A nanobody against an archaeal nucleotide pyrophosphohydrolase

The target was a nucleotide pyrophosphohydrolase from a Candidatus Pacearchaeota archaeon: MDEMKIEEAQDKVDDLINHYGGYWEPLSMLARLVEEVGELSRAMNIKHGGKKAKFEGDGRDVEKELSDIIFTILAIANKEGIDLGKEFEEKILLDYEKCKGVYDNDEKKIKCTNEEF

The starting binder was a nanobody of 122 residues: QVQLVESGGGLVQAGGSLRLSCAASGLTFRARALGWFRQAPGKEREFVAAITRSGTTEYADSVKGRFTISRDNSKNTQYLQMNSLKPEDTAVYYCAAQSGSGGLLPENFAYWGQGTQVTVSS

The site comprised an acidic helical face running from target Glu7 to His19, the following loop through Tyr23, and a second helix end and loop from Asn78 to Asp83. Numbering is sequential along each chain and follows no antibody scheme. All structures and outcomes were computed predictions, and nothing was measured in a laboratory.

All three of the nanobody's recognition loops (CDRs) met this site. In CDR1, Arg30 formed salt bridges with target Glu7 and Asp11, and Ala31 rested against target Gly81. In CDR2, Arg53 paired with target Asp11, while Ser54 and Thr56 hydrogen-bonded to target Asp15. In CDR3, Ser101 linked target Asp14 and Asn78. Each round was compared with its parent, the best design up to that point.

Round 1 introduced p.Thr56Tyr/p.Ser101Asn, and the variant was expected to be a weaker binder. In the parent, Thr56 hydrogen-bonded to target Asp15, while Ser101 bonded to target Asp14, lay against Tyr23 and shared a backbone hydrogen bond with Asn78. The variant could not be placed reliably on the target, and neither mutation could be blamed alone. The starting design remained the parent.

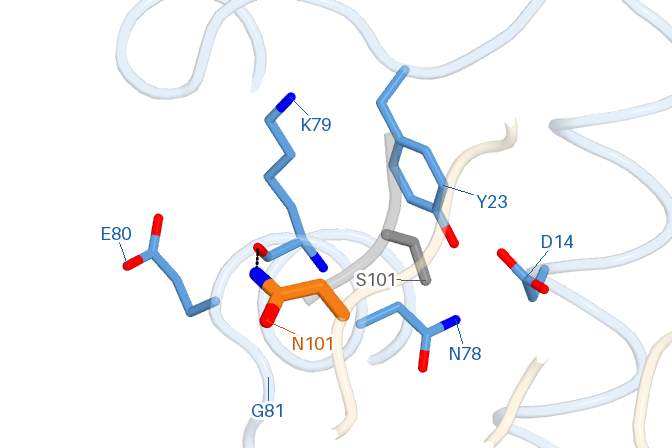
The p.Ser101Asn mutation is shown with the old side chain gray, the new one orange, and target Asp14, Tyr23 and Asn78 to Gly81 blue. Only one of the repeated predictions is pictured each time, with dashes for its possible hydrogen bonds; the discussion ignores those that don't recur across predictions.

In round 2, p.Ser99Gly gave what was expected to be a far weaker binder. Binder Ser99 had only grazed target Glu80 and Gly81, so its contacts did not explain why the variant lacked a dependable pose. Glycine may have made CDR3 too flexible to hold its shape.

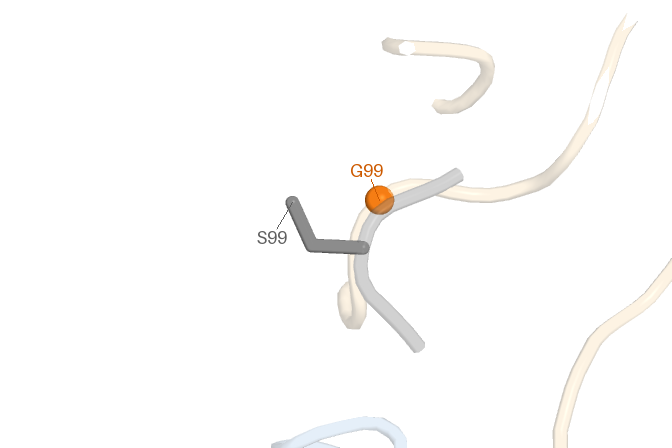
The p.Ser99Gly mutation is shown, with no target residue near enough to be drawn.

Round 3 tested p.Ala31Asn, which was expected to make the nanobody a stronger binder. Like alanine, Asn31 lay against target Gly81, but it also reached Asp83. The longer, polar side chain probably covered this loop more fully. The mutation was carried forward.

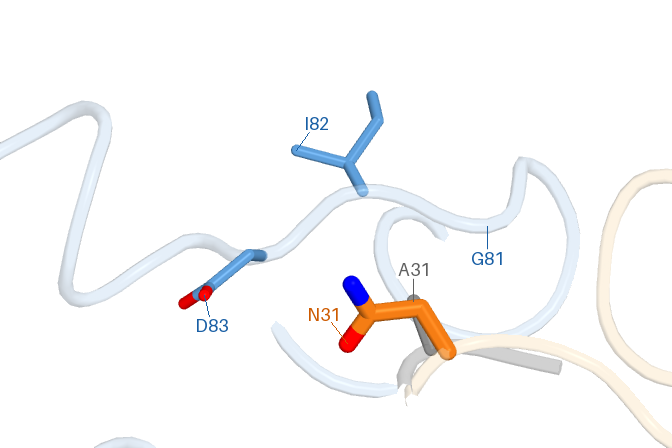
The p.Ala31Asn mutation appears beside target Gly81, Ile82 and Asp83.

With p.Gly100Ser in round 4, a much weaker binder was expected. Binder Gly100 had skimmed the target from Asn78 to Gly81, and the variant found no trustworthy placement. Glycine has no side chain and allows unusual backbone angles, either of which may have let CDR3 pass so close.

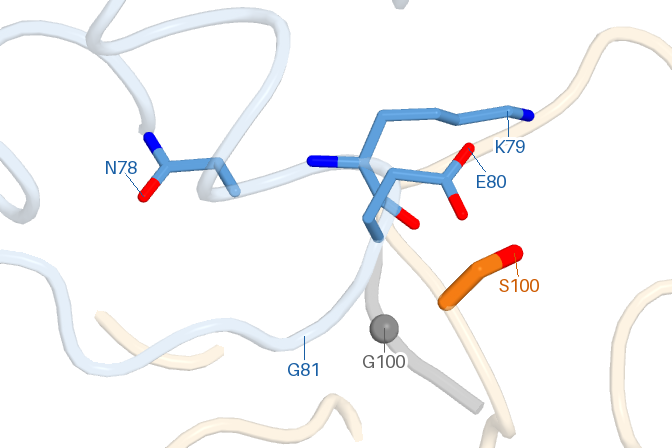
The p.Gly100Ser variant is laid onto the parent's pose, next to target Asn78 to Gly81.

Round 5 made p.Thr56Tyr alone, and the result was expected to be a stronger binder. Threonine's hydrogen bond to target Asp15 gave way to packing of the tyrosine against Asn18 and His19. The broad aromatic contact apparently outweighed both that loss and the loss of the bond between binder Ser101 and target Asp14. This variant became the parent. It also cast suspicion on p.Ser101Asn in round 1, although that earlier design had lacked Asn31.

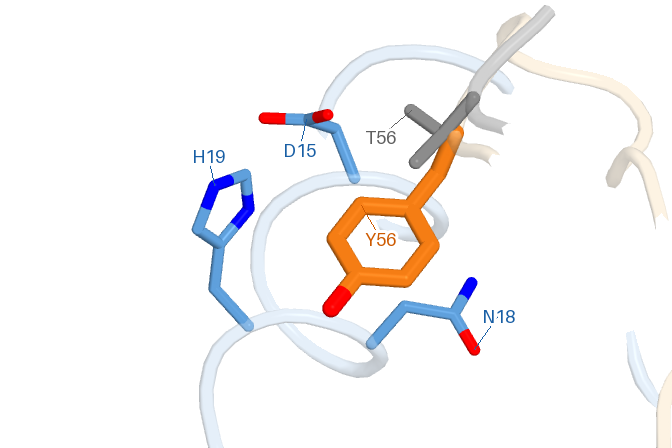
The p.Thr56Tyr mutation is drawn with target Asp15, Asn18 and His19.

The round 6 variant, p.Ser101Glu, was expected to be a far weaker binder. Binder Ser101 had nestled against target Tyr23 and made backbone hydrogen bonds with Asn78 and Lys79. No reliable complex emerged with glutamate, which was plausibly too long for this space and unwelcome near the negative charge of target Asp14.

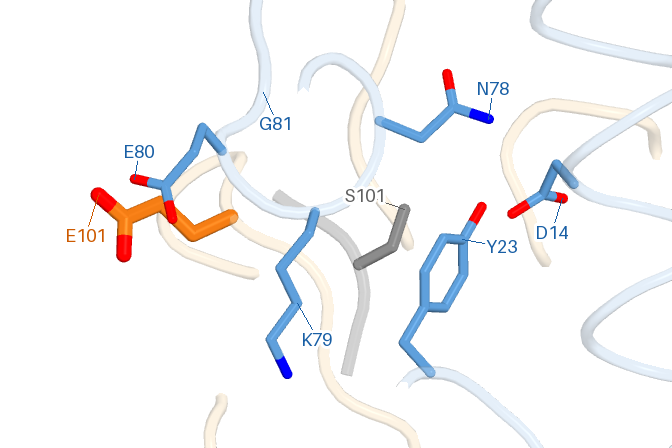
The p.Ser101Glu variant is overlaid on the parent's pose, among target Asp14, Tyr23 and Asn78 to Gly81.

Round 7 combined p.Thr52Ser/p.Gly103Thr, and a stronger binder was expected. Binder Ser52 kept the hydrogen bond that threonine had made to target Asp14. Where Gly103 had made no steady contact, Thr103 lay against target Gly22 and hydrogen-bonded to the backbone of Tyr23. Binder Ser101 regained its bond to target Asp14, while giving up its packing with Tyr23, its backbone bond with Lys79 and its side-chain bond to the Asn78 backbone. The new loop contacts offered a plausible explanation, but neither mutation was tested alone. Both were carried forward.

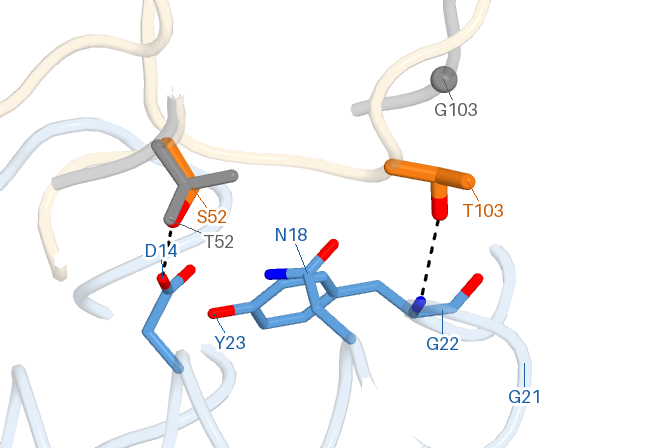
The p.Thr52Ser/p.Gly103Thr mutations are shown with target Asp14, Asn18 and Gly21 to Tyr23.

In round 8, p.Tyr56Asn was expected to yield a much weaker binder. The parent's Tyr56 lay across target Asn18 and His19 and hydrogen-bonded to the Asn18 backbone. Asparagine still touched Asn18 and bonded to Asp15, but it lost the His19 contact and the backbone bond. As with threonine, a bond to Asp15 seemed a poor substitute for the reach of tyrosine.

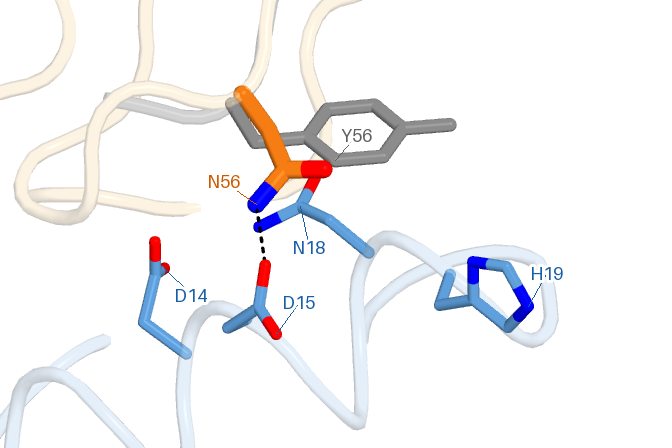
The p.Tyr56Asn mutation appears with target Asp14, Asp15, Asn18 and His19.

Round 9 brought p.Ser54Ala, expected to be a weaker binder than its parent. Alanine preserved the packing against target Asp11, Asp14 and Asp15, and its backbone still bonded to Asp14. Gone were the serine hydroxyl's bonds to Asp14 and to the backbone of Asp15, which suggested that this position contributed polar contacts as well as a compact fit.

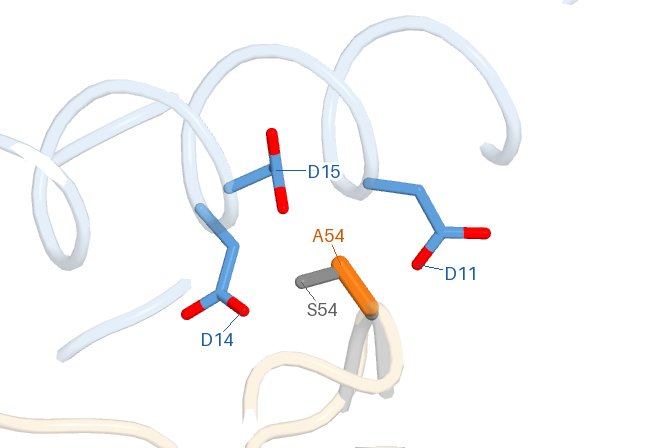
The p.Ser54Ala mutation is drawn beside target Asp11, Asp14 and Asp15.

A far weaker binder was expected from p.Arg53Leu in round 10. Binder Arg53 had rested against target Gln10, Asp14 and Asn78, with a salt bridge to Asp11 and a hydrogen bond to Asn78. Leucine touched Asp11, Asp14 and Asn78 but could make neither polar interaction. A hydrocarbon side chain probably covered these carboxylates without compensating for the water it displaced.

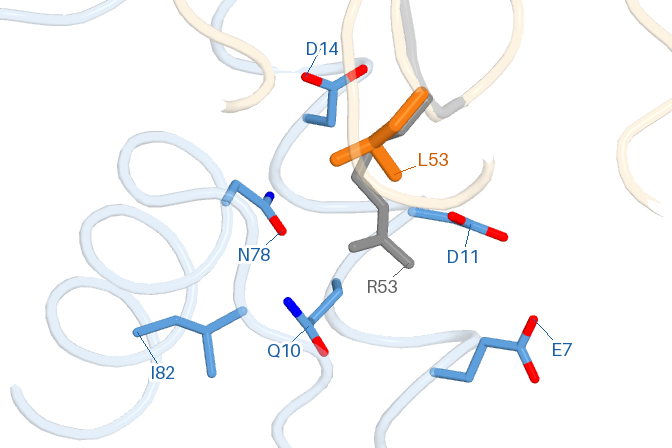
The p.Arg53Leu mutation is shown among target Glu7, Gln10, Asp11, Asp14, Asn78 and Ile82.

Round 11 paired p.Tyr56Lys/p.Gly102Leu, giving a design expected to be a much weaker binder. Lys56 formed a salt bridge with target Asp15 and still touched Asn18, but lacked tyrosine's contact with His19 and its bond to the Asn18 backbone. Leu102 pressed against target Lys79, which glycine had only brushed. Binder Ser101 traded its bond to target Asp14 for packing with Tyr23, and binder Thr103 lost its hold on Gly22 and Tyr23. Either the missing ring or a disturbed CDR3 could have been responsible.

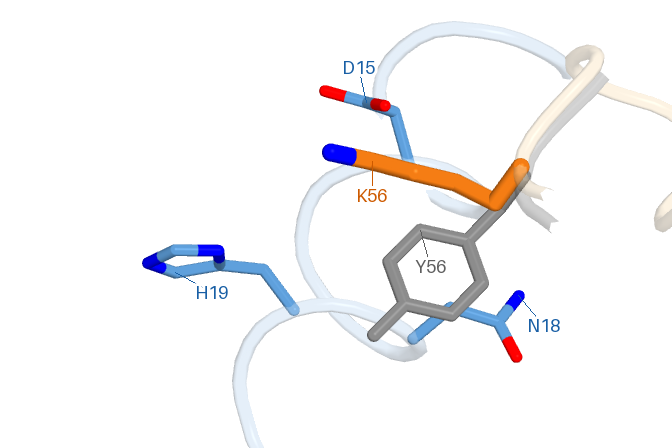
The p.Tyr56Lys mutation appears next to target Asp15, Asn18 and His19.

Round 12 tested p.Arg53Glu/p.Ser101Ala, and the expectation was a far weaker binder. The variant had no dependable pose. Glutamate put a negative charge where arginine had paired with target Asp11, and alanine removed the hydroxyl that had bonded to target Asp14. Both were plausible liabilities, but their effects could not be separated.

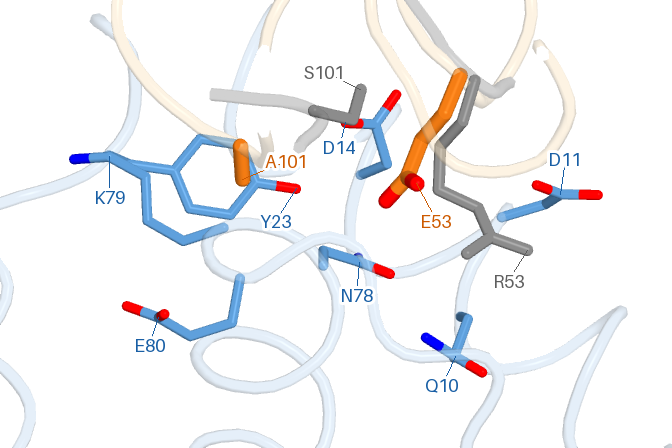
The p.Arg53Glu/p.Ser101Ala variant is laid onto the parent's pose, with target Gln10, Asp11, Asp14, Tyr23 and Asn78 to Glu80.

In round 13, the p.Gly100Asn variant was expected to be a much weaker binder. Asn100 still grazed target Lys79 to Gly81, but no longer Asn78. Binder Arg53 lost its packing against Asn78, and binder Ser101 lost its bonds to Asp14 and the Asn78 backbone. Together with round 4, this suggested that a side chain at position 100 unsettled the neighbouring contacts.

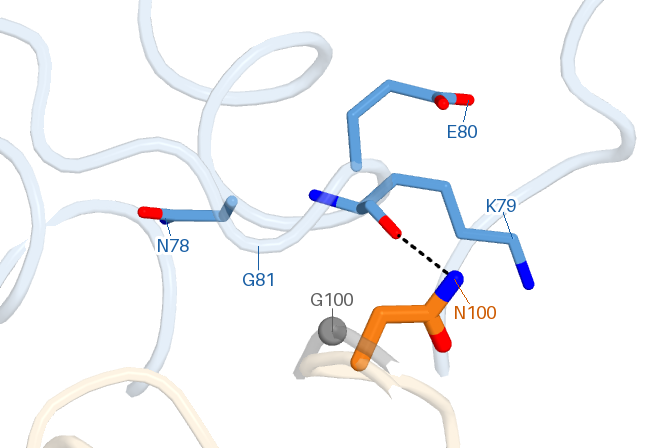
The p.Gly100Asn mutation is drawn with target Asn78 to Gly81.

Round 14 introduced p.Gly102Ala, which was expected to leave binding about unchanged. Binder Gly102 had lightly touched target Asn18, Tyr23 and Lys79. Alanine settled against Lys79, while binder Tyr56 lost its bond to the Asn18 backbone, and the gain and loss may have cancelled. The parent was retained.

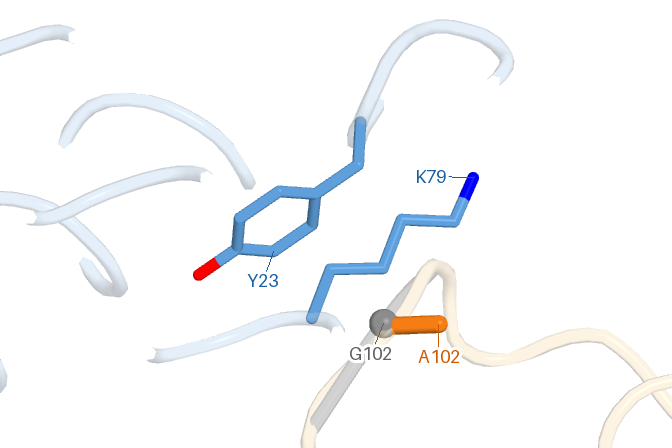
The p.Gly102Ala mutation is shown with target Tyr23 and Lys79.

With p.Arg53Ser/p.Ser54Arg in round 15, the nanobody was expected to be a far weaker binder. It could not be positioned with confidence. Serine could not replace the salt bridge from Arg53 to target Asp11, and arginine was probably too bulky where Ser54 had fitted against Asp11, Asp14 and Asp15. Preserving the loop's net charge was evidently not enough.

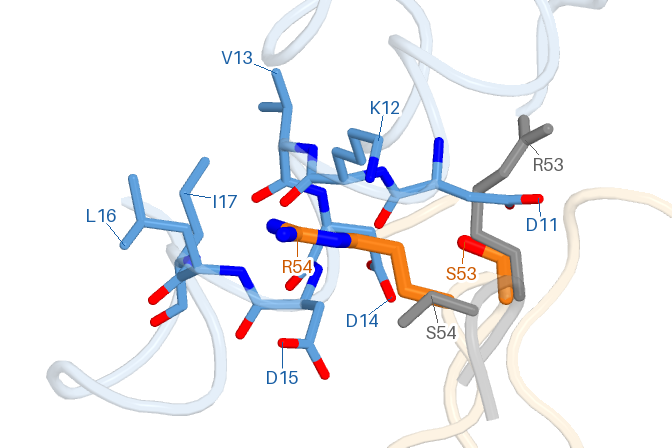
The p.Arg53Ser/p.Ser54Arg variant is overlaid on the parent's pose, along target Asp11 to Ile17.

Round 16 made p.Arg30Pro/p.Tyr56His, and a much weaker binder was expected. No reliable arrangement of the complex was found. Proline removed the charge that had paired with target Glu7 and Asp11 and may have distorted CDR1, while histidine offered target Asn18 and His19 a smaller ring with no hydroxyl. The share of each mutation remained unknown.

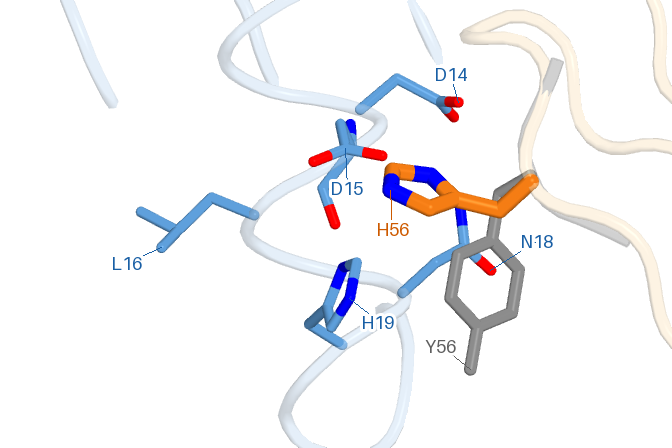
The p.Tyr56His mutation is shown on the parent's pose, near target Asp14, Asp15, Leu16, Asn18 and His19.

The best design overall came from round 7 and carried p.Ala31Asn/p.Thr52Ser/p.Thr56Tyr/p.Gly103Thr. It was expected to be a far stronger binder than the starting nanobody, although its interface was predicted with only moderate confidence.

Its sequence was: QVQLVESGGGLVQAGGSLRLSCAASGLTFRNRALGWFRQAPGKEREFVAAISRSGYTEYADSVKGRFTISRDNSKNTQYLQMNSLKPEDTAVYYCAAQSGSGTLLPENFAYWGQGTQVTVSS

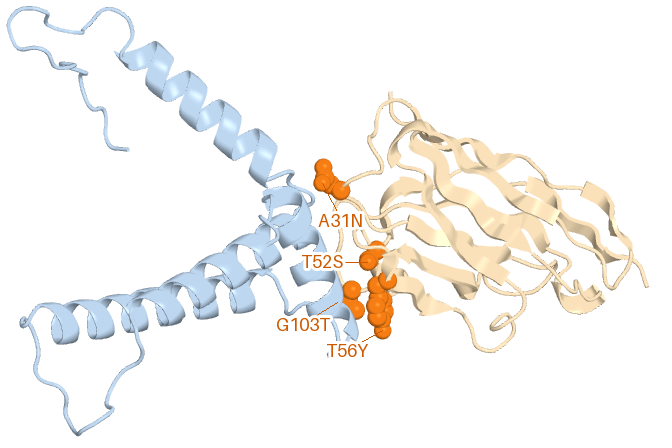
The whole final complex is shown with the target pale blue, the binder pale orange and the side chains that differ from the start as orange spheres.

The predictions favored a binder that met the acidic helix with well-placed positive charges and small hydrogen-bond donors. These were Arg53 toward target Asp11, Arg30 toward Glu7 and Asp11, and serines at 52, 54 and 101 around Asp14, with the clearest support for Arg53 and Ser54. Around this core they favored tyrosine at 56 against target Asn18 and His19, and asparagine at 31 reaching target Asp83. Threonine at 103, tested only together with Ser52, extended the interface to target Gly22 and Tyr23.

In CDR3, the predictions favored keeping Ser99 and Gly100 despite their faint contacts, whereas position 102 accepted glycine or alanine. They argued against removing or moving the charge at 53, dropping the hydroxyl at 54, enlarging Ser101, or exchanging Tyr56 for a polar contact with target Asp15.